Designing a minibinder against a HicA family toxin

The target was a HicA family toxin from a type II toxin-antitoxin system in Actinomycetes. Its binding site spanned a helix rich in charged side chains, neighbouring strands, and a loop of glycines and basic residues.

Target sequence: MVQVPGFRAMSGKDMLALLERELGYVVVKGRGKGSHQILRSPGRPQLTWALGKRDLAPVEVRKILVKDVGLTLEEAKEVIERG

Starting binder, 77 residues: MKVEDLDYSNPNELMKFYKEIFPKLSLDEKADAADEMGDIVMKKVEKGELSEKQLMDFWDVDSLMKKAIGDAILAAQ

In silico complex, binder last:
């Protein structure tokens, strides 16, 4: 069993809203293809976002925030608490 | 090769797929493969069929695939 202390399941909609609100990501209009679109935030890595994401397991939330965005575990936990 | 036939417990096989097969896929095929692989892996995690290490190894490959998909989207504009 994969352990993800401090992380909770989230809907894809809520995760996208958290990325937009707390981390300044925006969807780049006209820069998507098929099931994927581009997210950008000044000073942060560009993300490729899958449009059909309905439900994210806690480990997927951790992967997005820590591995893809590049937050520390502590930063990721704080972002989740605010969002 | 179908992504459902990959051995998700074997990080070398996942990386070989990324290096040898994934670059040859069209943008739509890349997106579909990455989505399908993610679904397969999460089902295996739910069933207890992958270790934490194996999941982390998959996430490394997934991040590479997602970057390549993003780059291909931008290049197509």
């Amino acid at each position: 069993m994969v352990q993800v202390p401090g992380f909770r399941a989230m809907s894809g909609k809520d995760m996208l809203a958290l990325l937009e609100r707390e981390l300044g990501y925006v969807v780049v209009k006209g820069r998507g293809k098929g099931s994927h679109q581009i997210l950008r935030s000044p000073g942060r890595p560009q993300l490729t976002w899958a449009l059909g994401k309905r439900d994210l397991a806690p480990v997927e939330v951790r992967k997005i925030l820590v591995k893809d965005v590049g937050l520390t575990l502590e930063e990721a936990k704080e972002v989740i608490e605010r969002g | 090769m179908k992504v459902e036939d990959l051995d998700y417990s074997n990080p070398n096989e996942l990386m070989k797929f990324y290096k040898e097969i994934f670059p040859k896929l069209s943008l739509d095929e890349k997106a579909d493969a990455a989505d399908e692989m993610g679904d397969i892996v999460m089902k295996k995690v739910e069933k207890g069929e992958l270790s934490e290490k194996q999941l982390m190894d998959f996430w490394d490959v997934d991040s590479l695939m997602k970057k390549a998909i993003g780059d291909a989207i931008l290049a197509a504009q």

The binder met this site with its second and third helices. Each candidate was made from, and compared with, the best design so far, called the incumbent. Every gain, loss or tie described here was a computed estimate, as was every structure, and none was measured. Residues belong to the binder unless marked as the target's.

1. With glutamate in place of both Asp62 and Leu74, on the third helix, predicted affinity rose. Glu62 preserved the salt bridge to target Lys63. Leu74 had only grazed the surface, whereas Glu74 paired with target Arg31 and Arg40, a natural match for an acid. Lys66 also gained a hydrogen bond to target His36, although some other contacts lapsed. The two changes could not be credited separately, and both were carried forward.

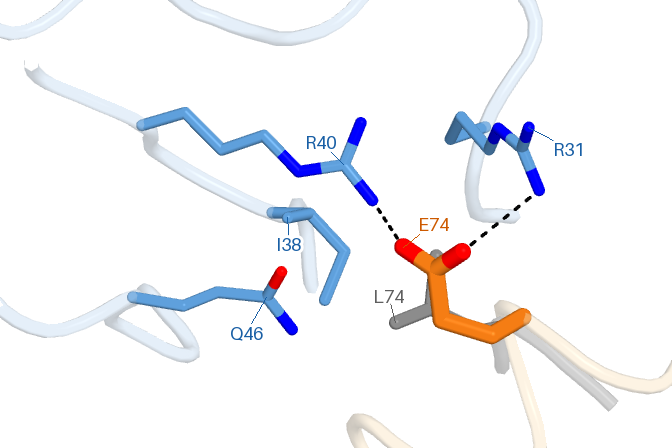
Glutamate (orange) in place of Leu74 (gray), with target Arg31, Ile38, Arg40 and Gln46 in blue. In every panel, a dashed line is a polar contact in that particular model; only those that persist from model to model count as bonds in the text.

2. Asparagine in place of Ile73, with tyrosine in place of the terminal Gln77, was expected to make a weaker binder. Ile73 had rested against target Arg31, Gly32, His36 and Ile38. The polar Asn73 hydrogen bonded to the backbone of target Arg31 but packed only against target Ile38, while Tyr77 found no lasting partner. Reduced nonpolar coverage was a plausible cost.

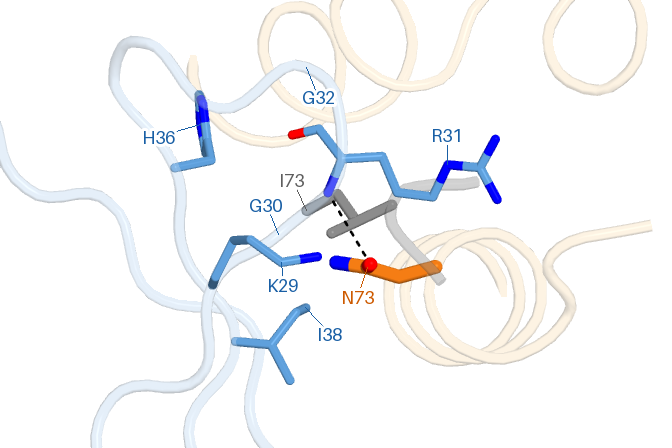
Asparagine in place of Ile73, beside target Arg31, Gly32, His36 and Ile38.

3. Proline in place of Asp35, on the second helix, made predicted affinity fall. Hydrogen bonds to target Ser35 and His36 gave way to simple packing on the histidine, and Lys66 lost contacts too. Proline cannot replace a carboxylate's hydrogen bonds and tends to distort helices, so either effect could have contributed.

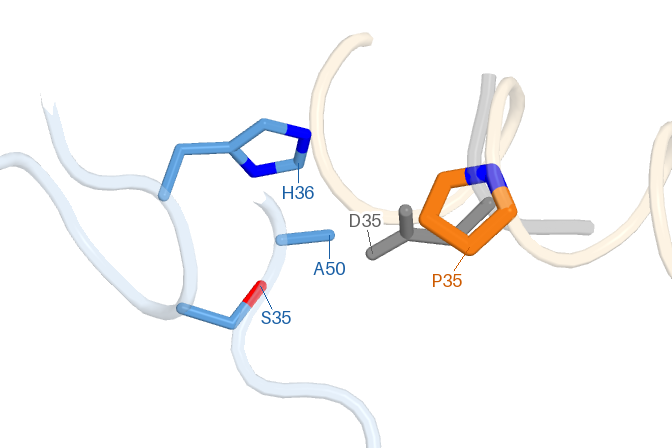
Proline in place of Asp35, near target Ser35, His36 and Ala50.

4. This candidate had arginine in place of Leu55 and threonine in place of Lys66, and its predicted affinity fell sharply. Arg55 exchanged packing on target Val59 for a salt bridge to target Glu60 and a hydrogen bond to the backbone of target Asp55. Thr66 still touched target Thr48 but lost the backbone hydrogen bond to it, along with contact to target His36. The whole binder shifted, suggesting that the new polar contacts came at the expense of overall fit.

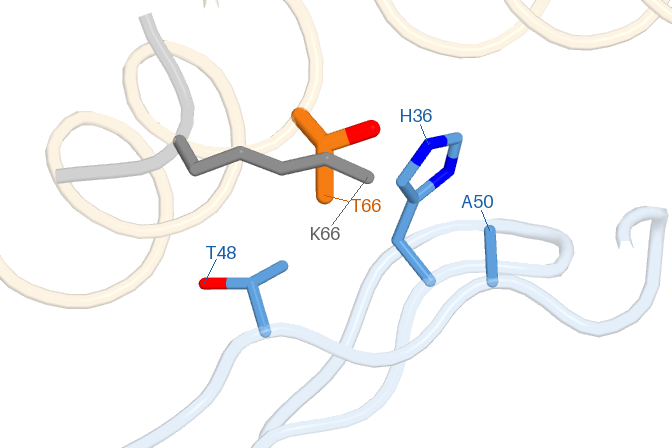
Threonine in place of Lys66, facing target His36, Thr48 and Ala50.

5. Tyrosine in place of Asp60 and asparagine in place of Gln77 gave what was expected to be a weaker binder. Tyr60 offered nothing to replace the salt bridge to target Lys67, and Trp59 also parted from that lysine. Asn77 leaned on target Gly30 without glutamine's hydrogen bond to its backbone. The missing charge pair was a likely contributor, though it was not tested alone.

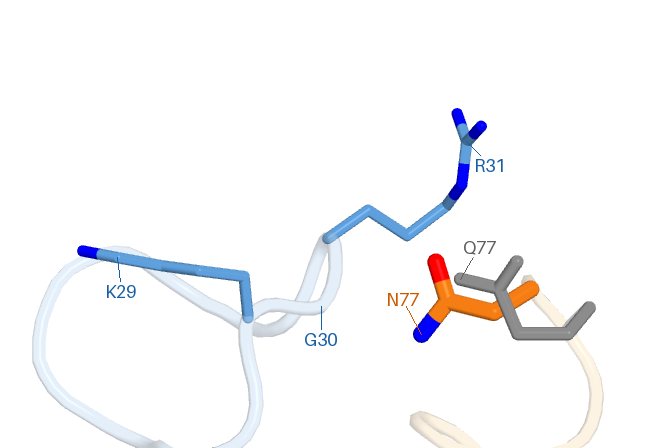
Asparagine in place of Gln77, near target Lys29, Gly30 and Arg31.

6. Serine in place of Gln77 left predicted affinity about level. The short side chain gave up the hydrogen bond to target Gly30 and only skimmed target Arg31. These contacts at the binder's tip apparently added little, and the incumbent stayed.

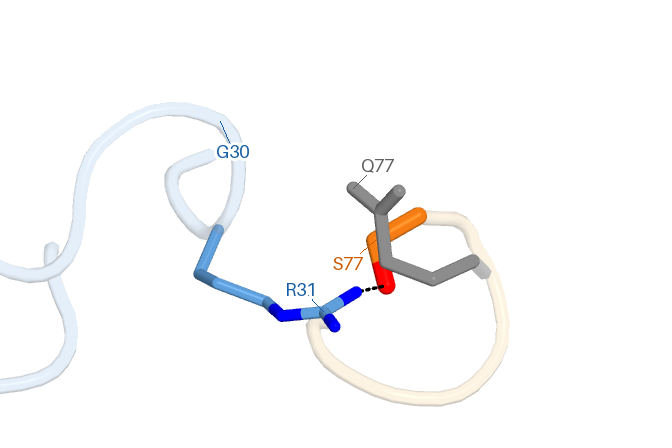
Serine in place of Gln77, beside target Gly30 and Arg31.

7. With arginine in place of Glu52 and tyrosine in place of Lys66, predicted affinity fell. Glu52, early in the third helix, had formed a salt bridge with target Arg62, so Arg52 probably turned attraction into repulsion. Tyr66 lost the hydrogen bond to target His36 but retained the packing and the backbone bond to target Thr48.

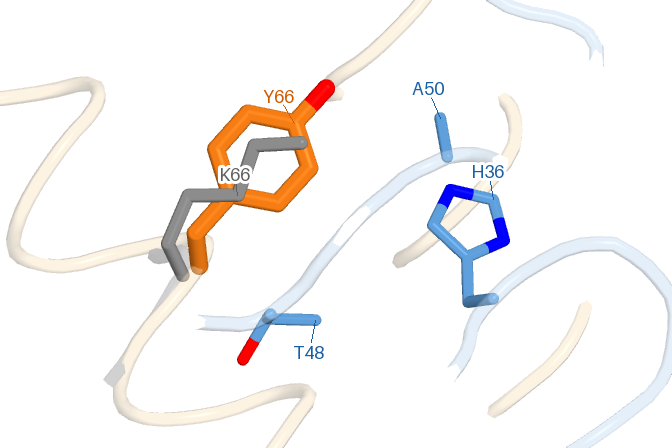
Tyrosine in place of Lys66, with target His36, Thr48 and Ala50.

8. The candidate with glycine in place of Met42 and valine in place of Ile73 was expected to be a much weaker binder. Gly42 scarcely reached target Glu60, where methionine had packed. Val73 held on to target Arg31 and Gly32 but not target His36 and Ile38, and nearby Lys66 and Ile69 lost contacts as well. Both smaller residues probably left gaps, and glycine may also have loosened the second helix.

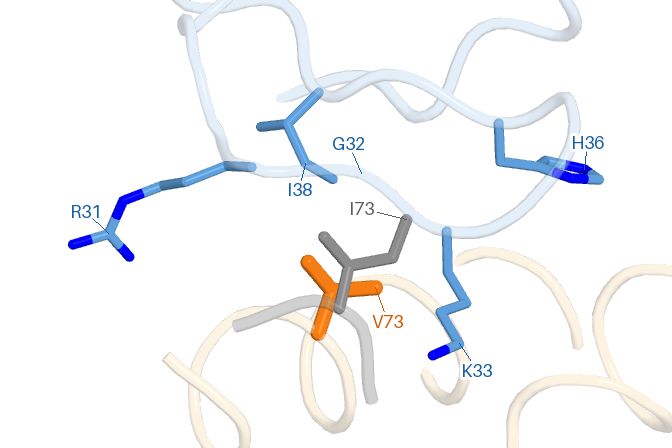
Valine in place of Ile73, among target Arg31, Gly32, His36 and Ile38.

9. Glutamine in place of Lys66, with leucine in place of Glu74, produced no clear movement in predicted affinity. Gln66 kept its backbone bond and packing at target Thr48 while releasing target His36. Leu74 gave up the salt bridges to target Arg31 and Arg40. Those bridges may have mattered less than they appeared to, unless the two changes offset each other. Neither was kept.

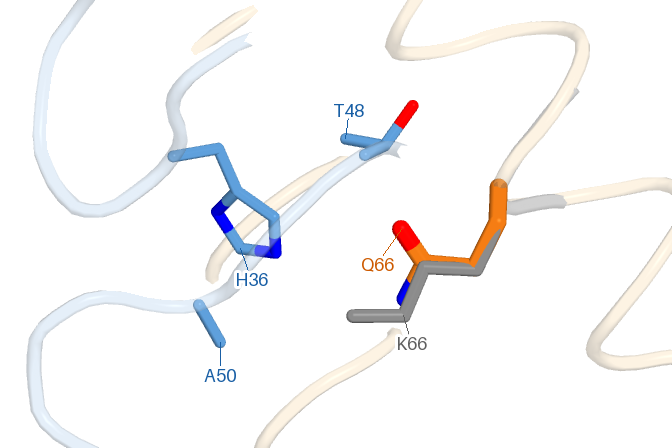
Glutamine in place of Lys66, opposite target His36, Thr48 and Ala50.

10. With serine in place of Lys66 as the only change, predicted affinity held steady. Of lysine's contacts, just the backbone hydrogen bond to target Thr48 survived, which suggested that its long side chain brought little net benefit. The incumbent remained.

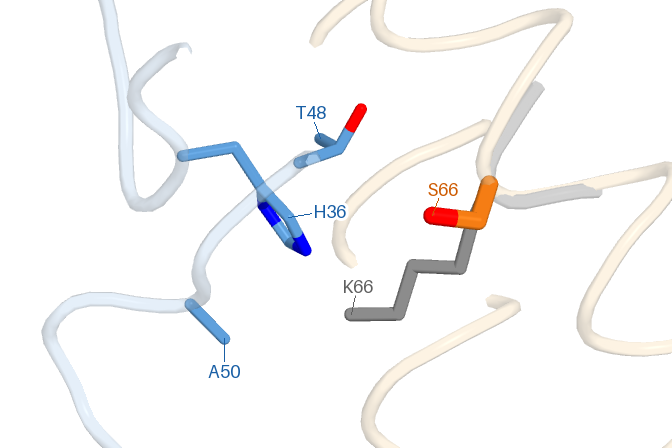
Serine in place of Lys66, near target His36, Thr48 and Ala50.

11. Phenylalanine in place of Trp59, on the third helix, was expected to make a stronger binder. The smaller ring still lay against target Val59, Glu60 and Lys63, though in this model it no longer reached target Lys67. A helical turn away, Ser63 gained hydrogen bonds to target Lys63 and Asp68. Phenylalanine may have let the opposing helices settle together better, and this candidate became the incumbent.

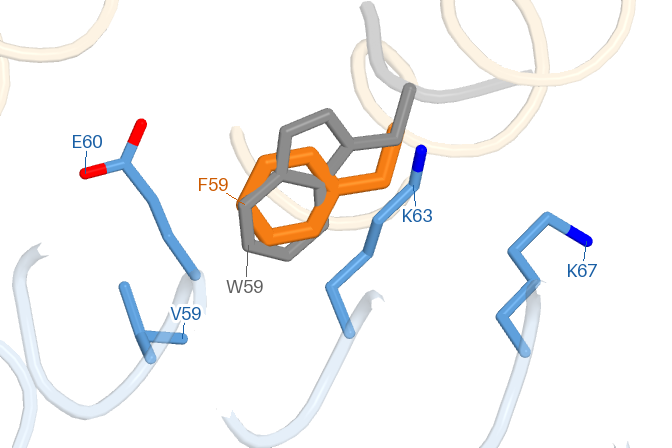
Phenylalanine in place of Trp59, with target Val59, Glu60, Lys63 and Lys67.

12. With isoleucine in place of Phe59 and lysine in place of Gln77, predicted affinity fell steeply. Ile59 lost touch with target Val59, and the salt bridges from Asp60 and Glu62 disappeared. Lys77 brought a positive charge close to target Arg31, which glutamine had only brushed in the incumbent. Poorer packing and repulsion probably outweighed new polar contacts from Asp28 and Asp35.

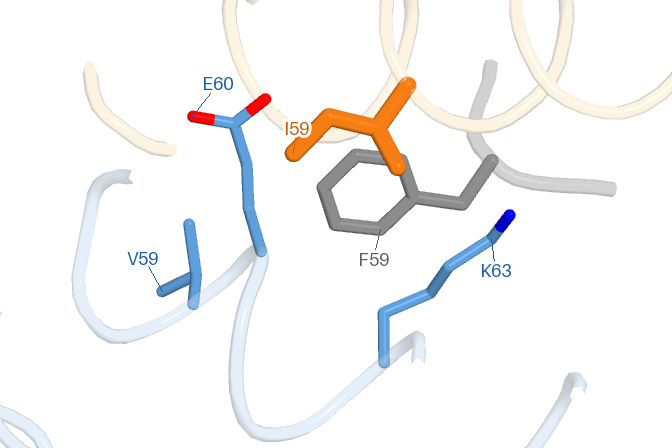
Isoleucine in place of Phe59, facing target Val59, Glu60 and Lys63.

13. Asparagine in place of Asp35 and tryptophan in place of Phe59 left predicted affinity essentially unchanged. Asn35 lost the hydrogen bond to target His36, and Trp59 regained target Lys67 while Ser63 lost its hydrogen bonds. Given the earlier preference for phenylalanine, the contacts did not explain the tie. The incumbent stood.

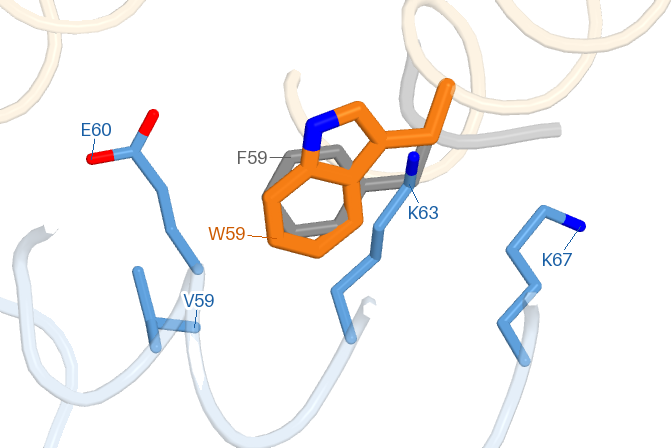
Tryptophan in place of Phe59, beside target Val59, Glu60, Lys63 and Lys67.

14. A candidate carrying asparagine in place of Asp28 and lysine in place of Ser63 was expected to be a weaker binder. Position 28 was marginal to the interface in either form. The new lysine lost serine's hydrogen bonds to target Lys63 and Asp68, and Phe59 came away from target Val59 and Glu60. A long, positive side chain seemed ill suited to this lysine-bearing helix.

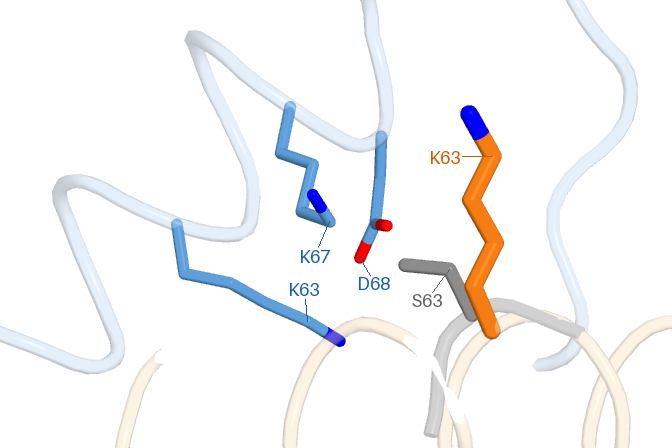
Lysine in place of binder Ser63, near target Lys63, Lys67 and Asp68.

15. For aspartate in place of Ser63 and glutamine in place of Lys66, predicted affinity was about the same as the incumbent's. Asp63 formed salt bridges with target Lys63 and Lys67 but sat near the similarly charged target Asp68. Gln66 retained only the backbone bond to target Thr48, and Phe59 lost some packing. Gains and losses may have cancelled, and neither change was adopted.

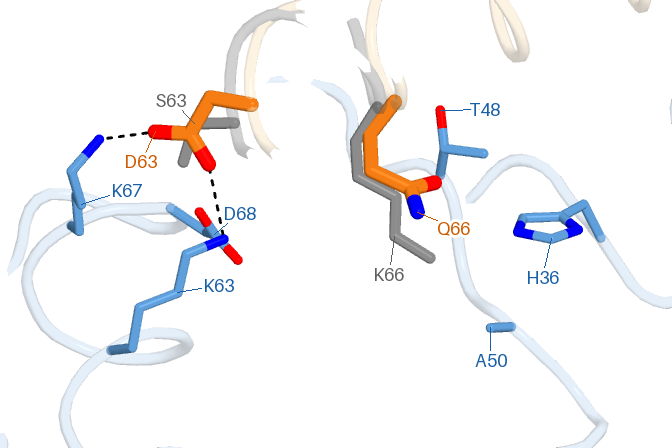
Aspartate in place of Ser63 and glutamine in place of Lys66, with target His36, Thr48, Lys63, Lys67 and Asp68.

16. With glycine in place of Ala31 and leucine in place of Lys66, predicted affinity rose. Gly31, on the second helix, largely withdrew from target His36. Leu66 lost the hydrogen bond to that histidine but kept its packing and backbone bond at target Thr48, while Ile73 regained contact with target Arg31. Leucine's helix preference, or one less positive charge near a basic surface, might have helped, but the contacts gave no clear explanation. Both changes entered the incumbent.

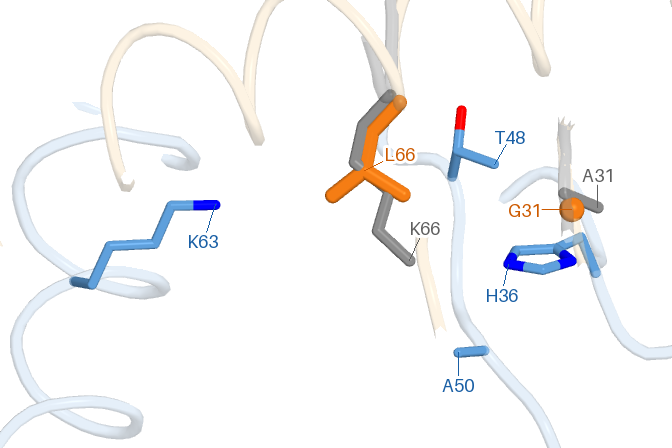
Leucine in place of Lys66 and glycine in place of Ala31, with target His36, Thr48, Ala50 and Lys63.

17. Asparagine in place of Ile69, together with tyrosine in place of Gln77, was expected to yield a weaker binder. Ile69 had covered target His36 and Thr48, which Asn69 hardly reached. Tyr77 traded a hydrogen bond to target Arg31 for bonds to the backbone of target Gly30 and Gly32. Contacts at the tip apparently could not repay the lost packing on the strands.

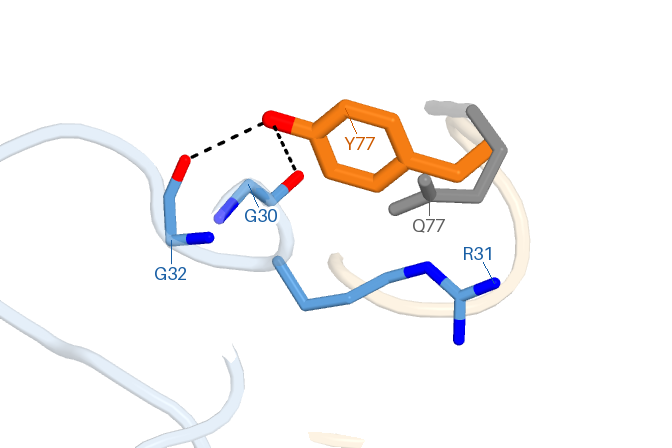
Tyrosine in place of Gln77, alongside target Gly30, Arg31 and Gly32.

18. With valine in place of Leu27 and tyrosine in place of Glu62, predicted affinity fell a long way. Val27 lay against target Lys33 as leucine had. Tyr62 lost the salt bridge to target Lys63 and made only glancing contacts, while Met42 separated from target Glu60. Position 62 was therefore the likelier cause, although the changes were not tried separately.

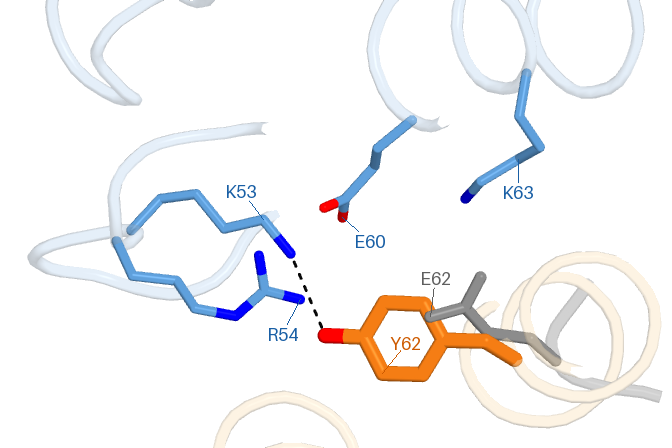
Tyrosine in place of Glu62, near target Lys53, Arg54, Glu60 and Lys63.

The best design overall was candidate 16, expected to be a much stronger binder than the start. It carried glycine in place of Ala31, phenylalanine in place of Trp59, leucine in place of Lys66, and glutamate in place of both Asp62 and Leu74.

Final sequence: MKVEDLDYSNPNELMKFYKEIFPKLSLDEKGDAADEMGDIVMKKVEKGELSEKQLMDFFDVESLMLKAIGDAIEAAQ

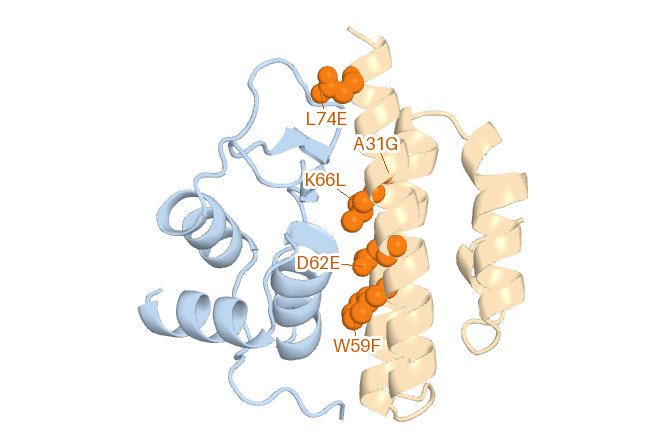
The final complex, with the target in pale blue, the binder in pale orange and side chains that differ from the start as orange spheres.

Against the target's helix, the predictions favored an aromatic ring at binder position 59, with phenylalanine the only change to raise predicted affinity on its own. Around it they favored acids at 52, 60 and 62, facing target Arg62, Lys67 and Lys63 respectively, and nonpolar support from Met42 and Leu55. Position 63 suited a small polar residue, with serine retained and aspartate tolerated.

Across the target's strands, they favored isoleucine at 69 and 73 and a backbone hydrogen bond from 66 to target Thr48. The best design had leucine there, but serine and glutamine were tolerated too. Position 35 accepted aspartate or, in one pairing, asparagine. Glu74 complemented the target's arginines without proving essential, and the contacts of Gln77 appeared dispensable.

The predictions disfavored proline at 35, new positive charges near the target's basic residues, tyrosine in place of the acids at 60 and 62, and smaller or polar replacements at 42, 55, 69 and 73. Most of these lessons came from paired changes, so the broad preference was firmer than any single assignment: well-filled nonpolar packing, bordered by acids that reach the target's positive charges.